# Substitutions at a nanobody's interface with TusA

The target is a bacterial sulfurtransferase of the TusA family.

Target sequence: MDETPKQLDCRGMRCPRPIIELAKAARKEAPGTVLEVLADDLAFESDVQAWCETTRATLLELKPLDGGGWRARIRLAG

Starting nanobody, numbered sequentially along the chain: QVQLQESGGGLVQAGGSLRLSCAASGSLSSIRIIGWYRQAPGKQREFVAISAYDESDYAGSVKGRFTISRDNAKNTVYLQMNSLEPEDTAVYYCNVLWGRRAYWGQGTQVTVSA

All structures and outcomes here are computed rather than measured, with each effect judged by comparing predicted interfaces.

## CDR2 and its companion loops

Problem: What happens when the binder's CDR2 takes proline in place of Ile50 and arginine in place of Ser51?

Solution: The variant comes out far behind in the prediction, so the starting design remains the baseline. Binder Ile50 originally rests against Ile20 and Ala23 on a target helix, while binder Ser51 only grazes target Ile20. The variant cannot be placed reliably. Proline may distort the backbone, or arginine may be too bulky, but their effects cannot be separated.

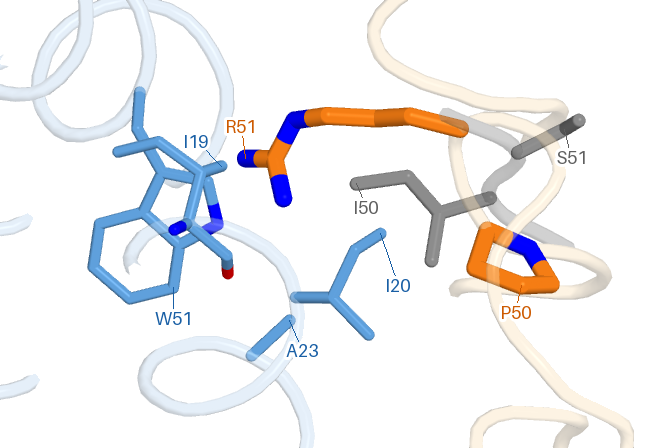
Proline in place of Ile50 and arginine in place of Ser51, overlaid on the earlier pose, with old side chains gray, new ones orange, and target residues including Ile20 and Ala23 blue. In every panel, a dashed line is a polar contact in that particular model; the text counts only contacts that most of the models share.

Problem: How does the binder fare with leucine in place of Ser51, tyrosine in place of Ala52, lysine in place of Arg100 and aspartate in place of Ala102?

Solution: It is a much poorer predicted binder, and the set is dropped. In the baseline, CDR2's Ala52 fits against target Pro16 and Ile20, and CDR3's Ala102 against target Glu53 and Thr54. Tyrosine could crowd the first patch and aspartate could repel target Glu53, though no dependable pose emerges to confirm either idea.

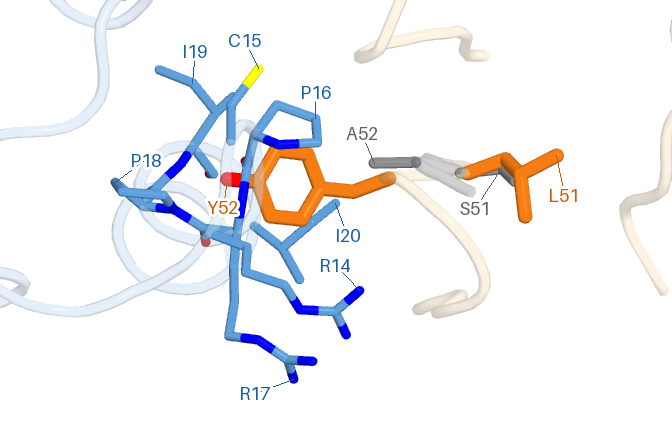
Tyrosine in place of Ala52 and leucine in place of Ser51, overlaid on the earlier pose near target Pro16 and Ile20.

Problem: What about tyrosine in place of each of binder Ala52, Glu55 and Ala102, with glycine in place of Arg100?

Solution: These substitutions are expected to reduce affinity sharply, and none is kept. They remove the binder charges behind two salt bridges, from Glu55 to target Arg17 and from Arg100 to target Glu45, and put large rings where alanines fit. With the binding geometry uncertain, no single cause stands out.

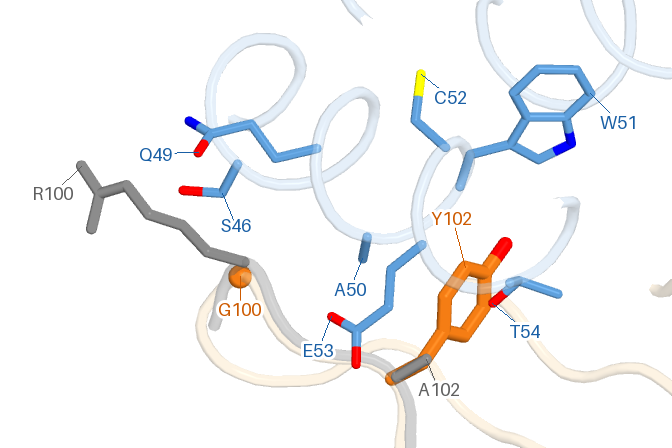
Tyrosine in place of Ala102 and glycine in place of Arg100, overlaid on the earlier pose near target Gln49, Glu53 and Thr54.

Problem: Suppose the binder has leucine in place of Ile33, histidine in place of Tyr53, arginine in place of Glu55 and aspartate in place of Leu97. What follows?

Solution: This variant falls far behind in the prediction and is discarded, having no trustworthy pose. In the baseline, CDR1's Ile33 contacts target Pro16, Ile19 and Asp47, and CDR3's Leu97 covers target Ala50 and Trp51. Burying aspartate on that last, nonpolar patch is probably costly, and the new arginine may repel target Arg17.

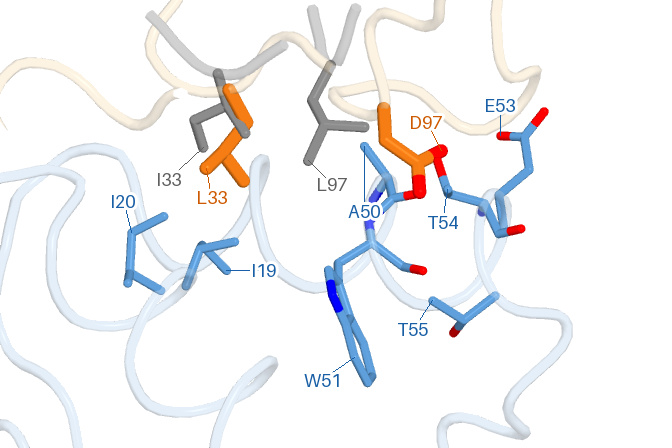
Aspartate in place of Leu97 and leucine in place of Ile33, overlaid on the earlier pose near target Ile19, Ala50 and Trp51.

Problem: What comes of alanine in place of Ser51 and glycine in place of Tyr53, both in CDR2?

Solution: The result is a better predicted binder and becomes the baseline. Binder position 51 loses its faint contact with target Ile20, and Gly53 only brushes target Pro16, where tyrosine had packed. These thinner contacts do not explain the gain, and neither substitution can be credited alone.

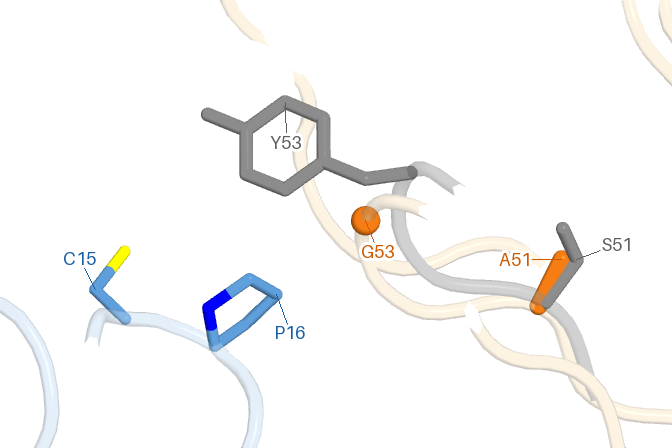
Glycine in place of Tyr53 and alanine in place of Ser51, near target Cys15 and Pro16.

Problem: Does aspartate in place of binder Glu55 make a difference?

Solution: The two designs come out about level in the prediction, so glutamate stays. In this baseline's model, binder Glu55 lies against target Ile20, whereas the shorter aspartate meets target Arg17 and forms a salt bridge. Either acid seems acceptable here.

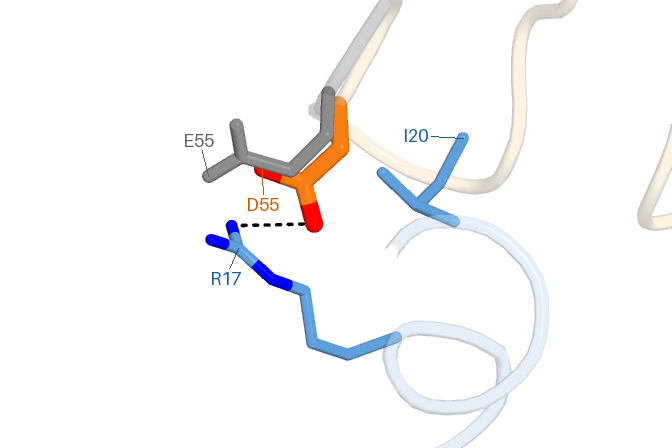
Aspartate in place of Glu55, beside target Arg17 and Ile20.

## Around CDR1 and the CDR3 tip

Problem: What is the effect of valine in place of Ile31 in CDR1?

Solution: Expected affinity is essentially unchanged, and the baseline stands. Neither side chain keeps a steady hold on the target. Elsewhere, binder Arg32 gains a hydrogen bond to target Ser46 and binder Arg101 settles against target Glu53, without evident benefit.

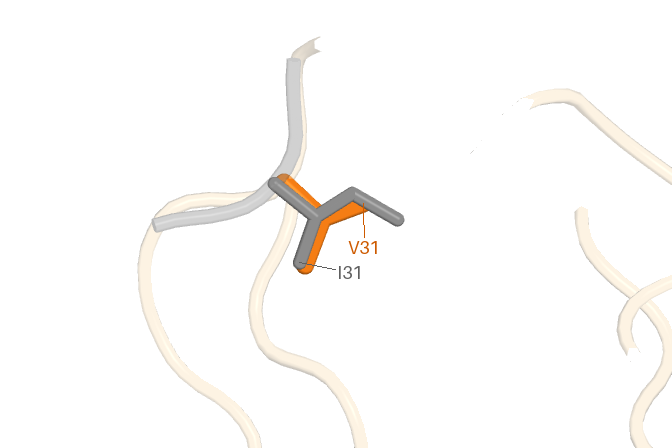
Valine in place of Ile31, with no target residue near enough to draw.

Problem: How does aspartate in place of Gly99, in CDR3, compare?

Solution: It is expected to enhance affinity and joins the baseline. Glycine makes no lasting contact, and aspartate only skims target Ser46, but neighboring binder Arg100 gains a backbone hydrogen bond to that serine. Replacing a flexible glycine may steady the loop in a shape that suits the target helix.

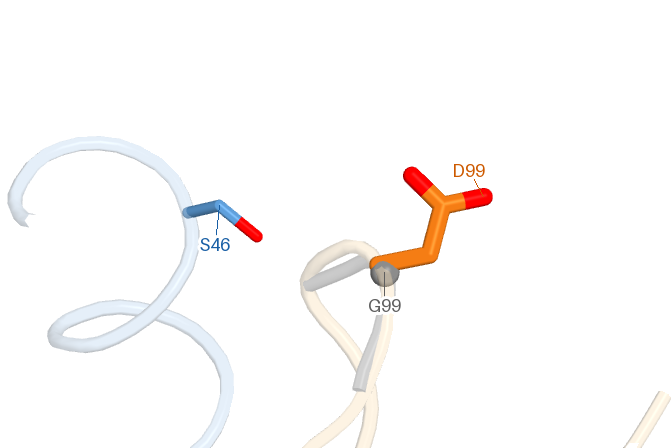
Aspartate in place of Gly99, next to target Ser46.

## CDR2 and CDR3 along the target helices

Problem: Where does the binder land with serine in place of Ile50, phenylalanine in place of Tyr58, glycine in place of Arg100 and serine in place of Ala102?

Solution: It lands far behind in the prediction, and the baseline holds. Serine is probably too small and polar to reproduce binder Ile50's packing against target Ile20, while glycine may loosen CDR3. The model finds no convincing arrangement, so both reasons remain inferences.

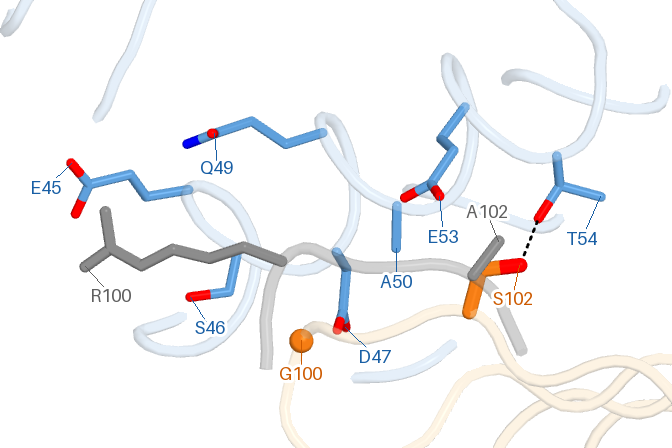
Glycine in place of Arg100 and serine in place of Ala102, near target Glu45, Ser46, Glu53 and Thr54.

Problem: What does leucine in place of Asp57 do in CDR2?

Solution: It makes a poorer predicted binder and is not retained. Binder Asp57 leans on target Lys24 and forms a salt bridge with target Arg27. Leucine touches both, plus target Ala23, but cannot pair with a charge. Binder Arg32 and Ile50 also lose their packing against target Pro16 and Ile20, respectively. This basic patch appears to prefer an acid to extra hydrophobic surface.

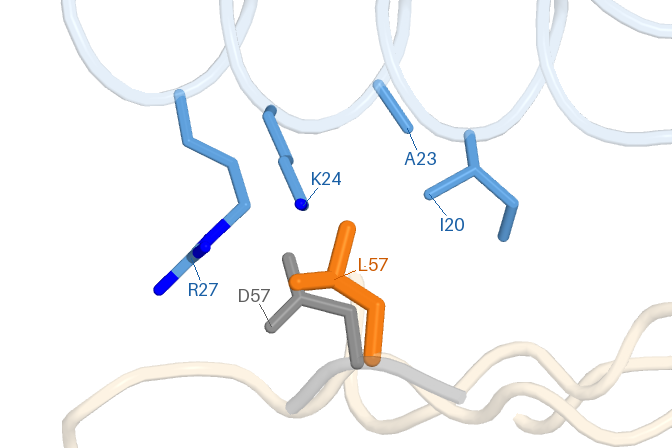
Leucine in place of Asp57, facing target Ala23, Lys24 and Arg27.

Problem: And what of serine in place of Arg100 in CDR3?

Solution: Predicted affinity hardly moves, so arginine remains. The salt bridge to target Glu45 disappears, but serine keeps the backbone hydrogen bond to target Ser46, adds another hydrogen bond to it, and still contacts target Gln49. The new bond may compensate, or the bridge may contribute little.

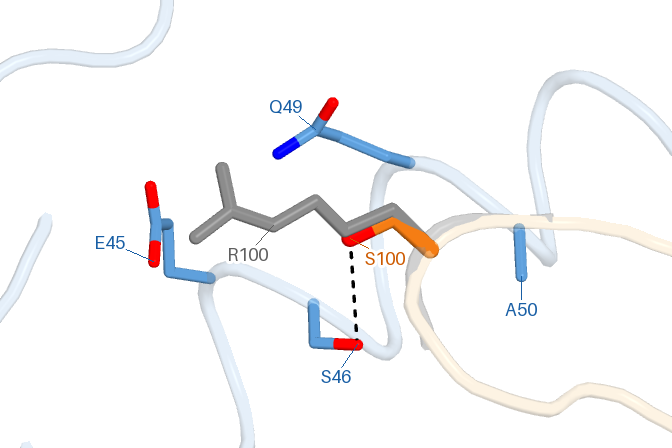
Serine in place of Arg100, beside target Glu45, Ser46 and Gln49.

Problem: How does the binder respond to valine in place of Asp57, tryptophan in place of Leu97, and arginine in place of both Trp98 and Asp99?

Solution: Affinity is expected to fall steeply, and the variant is set aside. Its placement is unresolved, but there are several suspects. Valine cannot form the bridge to target Arg27, tryptophan may be too large against target Ala50 and Trp51, and the substitutions leave CDR3 with a run of arginines that could repel one another.

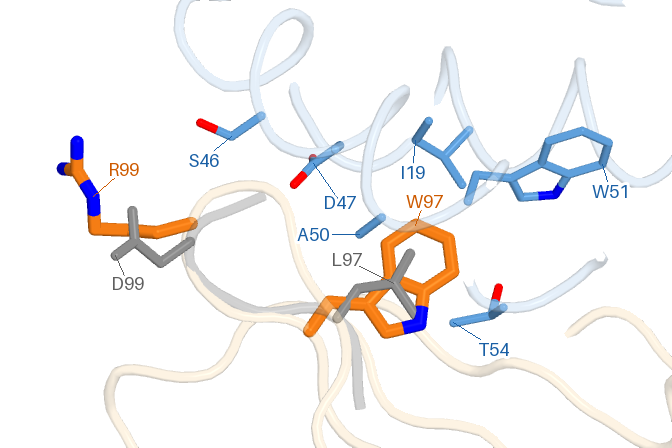
Tryptophan in place of Leu97 and arginine in place of Asp99, near target Ser46, Ala50 and Trp51.

Problem: What if the binder carries phenylalanine in place of Tyr58 and asparagine in place of Arg101?

Solution: The pair comes out behind in the prediction and is dropped. Either ring at binder position 58 makes only glancing contact with target Arg27. Binder Arg101, however, packs and forms a salt bridge with target Glu53, while asparagine scarcely reaches target Ala50 and Glu53. That loss is a plausible cause, although it is not isolated, and binder Glu55 also loses its bridge to target Arg17.

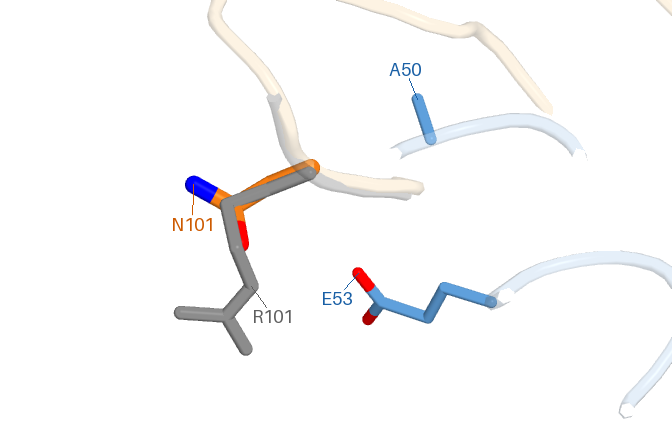
Asparagine in place of Arg101, near target Ala50 and Glu53.

Problem: What results from lysine in place of binder Asp57 together with proline in place of Asp99?

Solution: This is a far poorer predicted binder, leaving the baseline unchanged. No reliable complex emerges. Lysine would bring a positive charge toward target Lys24 and Arg27, where aspartate had supplied a negative one, and proline might bend CDR3 away from target Ser46. Either could contribute.

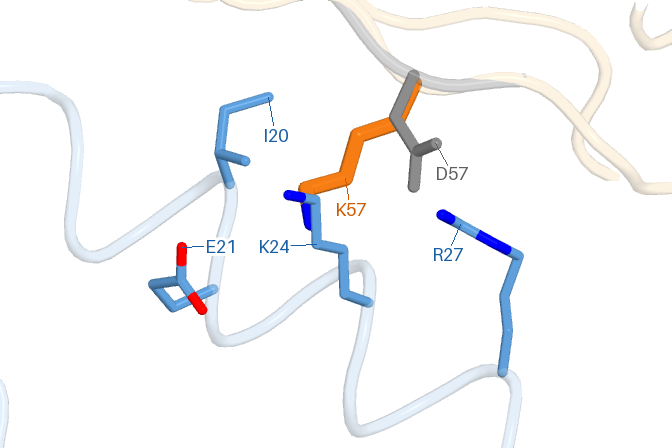
Lysine in place of Asp57, overlaid on the earlier pose near target Lys24 and Arg27.

Problem: How does tyrosine in place of Glu55 in CDR2 fare on its own?

Solution: It is expected to reduce affinity greatly and is rejected. In the current baseline, binder Glu55 lies against target Arg17 and Ile20 and pairs with the arginine's charge. Tyrosine merely grazes that isoleucine, and binder Arg32 loses its packing against target Pro16. Since aspartate is tolerated here, negative charge seems to be what matters.

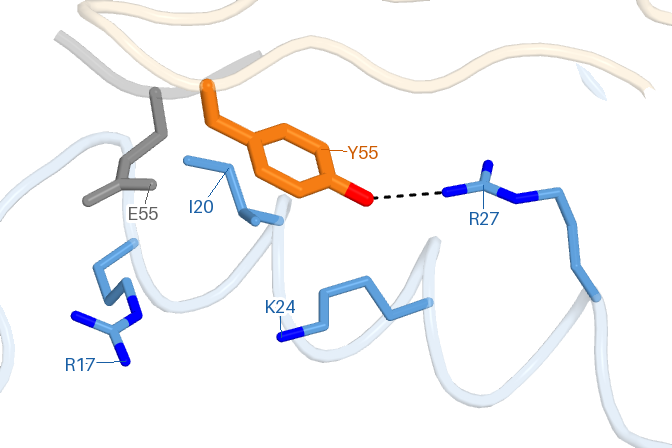
Tyrosine in place of Glu55, near target Arg17 and Ile20.

Problem: What happens to the binder with valine in place of Ile31, glycine in place of Asp54, aspartate in place of Glu55 and glutamine in place of Leu97?

Solution: The variant comes out ahead in the prediction, and all four substitutions are kept. Binder positions 31 and 54 have no stable target contact before or after, and Asp55 preserves the bridge to target Arg17. Binder Gln97 covers target Ala50 and Trp51 as leucine does, while adding packing and a hydrogen bond with target Thr54, against which binder Asn95 now also packs. Glutamine's uncharged amide may explain the gain, but no variant tests it alone.

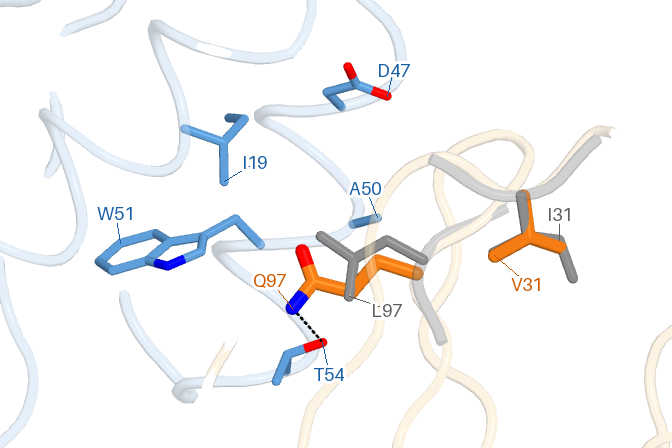
Glutamine in place of Leu97 and valine in place of Ile31, with target Ala50, Trp51 and Thr54.

## The whole interface

That last variant is the best overall, a far better predicted binder than the starting nanobody. It carries Val31, Ala51, Gly53, Gly54, Asp55, Gln97 and Asp99.

Final sequence: QVQLQESGGGLVQAGGSLRLSCAASGSLSSVRIIGWYRQAPGKQREFVAIAAGGDSDYAGSVKGRFTISRDNAKNTVYLQMNSLEPEDTAVYYCNVQWDRRAYWGQGTQVTVSA

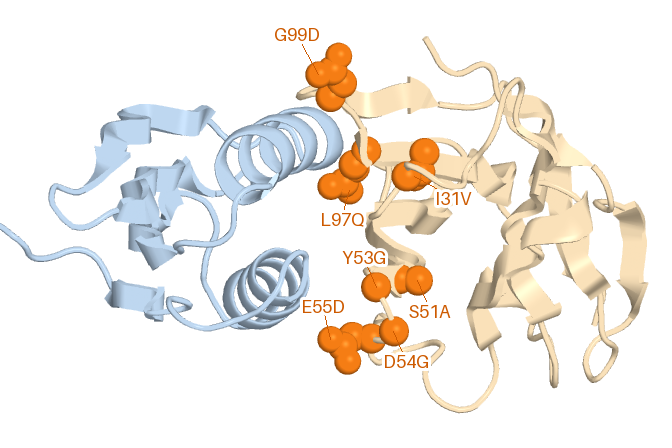
The final complex, with the target pale blue, the binder pale orange, and side chains that differ from the start as orange spheres.

The predictions favor acids at binder positions 55 and 57, facing target Arg17 and Arg27. Nearby, the favored designs keep nonpolar binder Ile33, Ile50 and Ala52 over the patch formed by target Pro16, Ile19, Ile20 and Ala23, although these positions are changed only in combinations. Binder Arg32 pairs with target Asp47.

Along the other target helix, the predictions favor a binder with Arg101 opposite target Glu53, a small Ala102 beside it, and an uncharged, medium-sized residue at 97 over target Ala50 and Trp51. Binder Tyr37, Asn95, Gln97 and Trp104 gather around target Thr54. Aspartate is preferred to glycine at binder position 99, while position 100 accepts arginine or serine.

The clearest thing to avoid, by these predictions, is replacing the acid at binder position 55 or 57 with a hydrophobic side chain. Combined substitutions also suggest caution with positive charge at those sites, proline or serine at 50, large rings at 52 or 102, and charge or bulk at 97.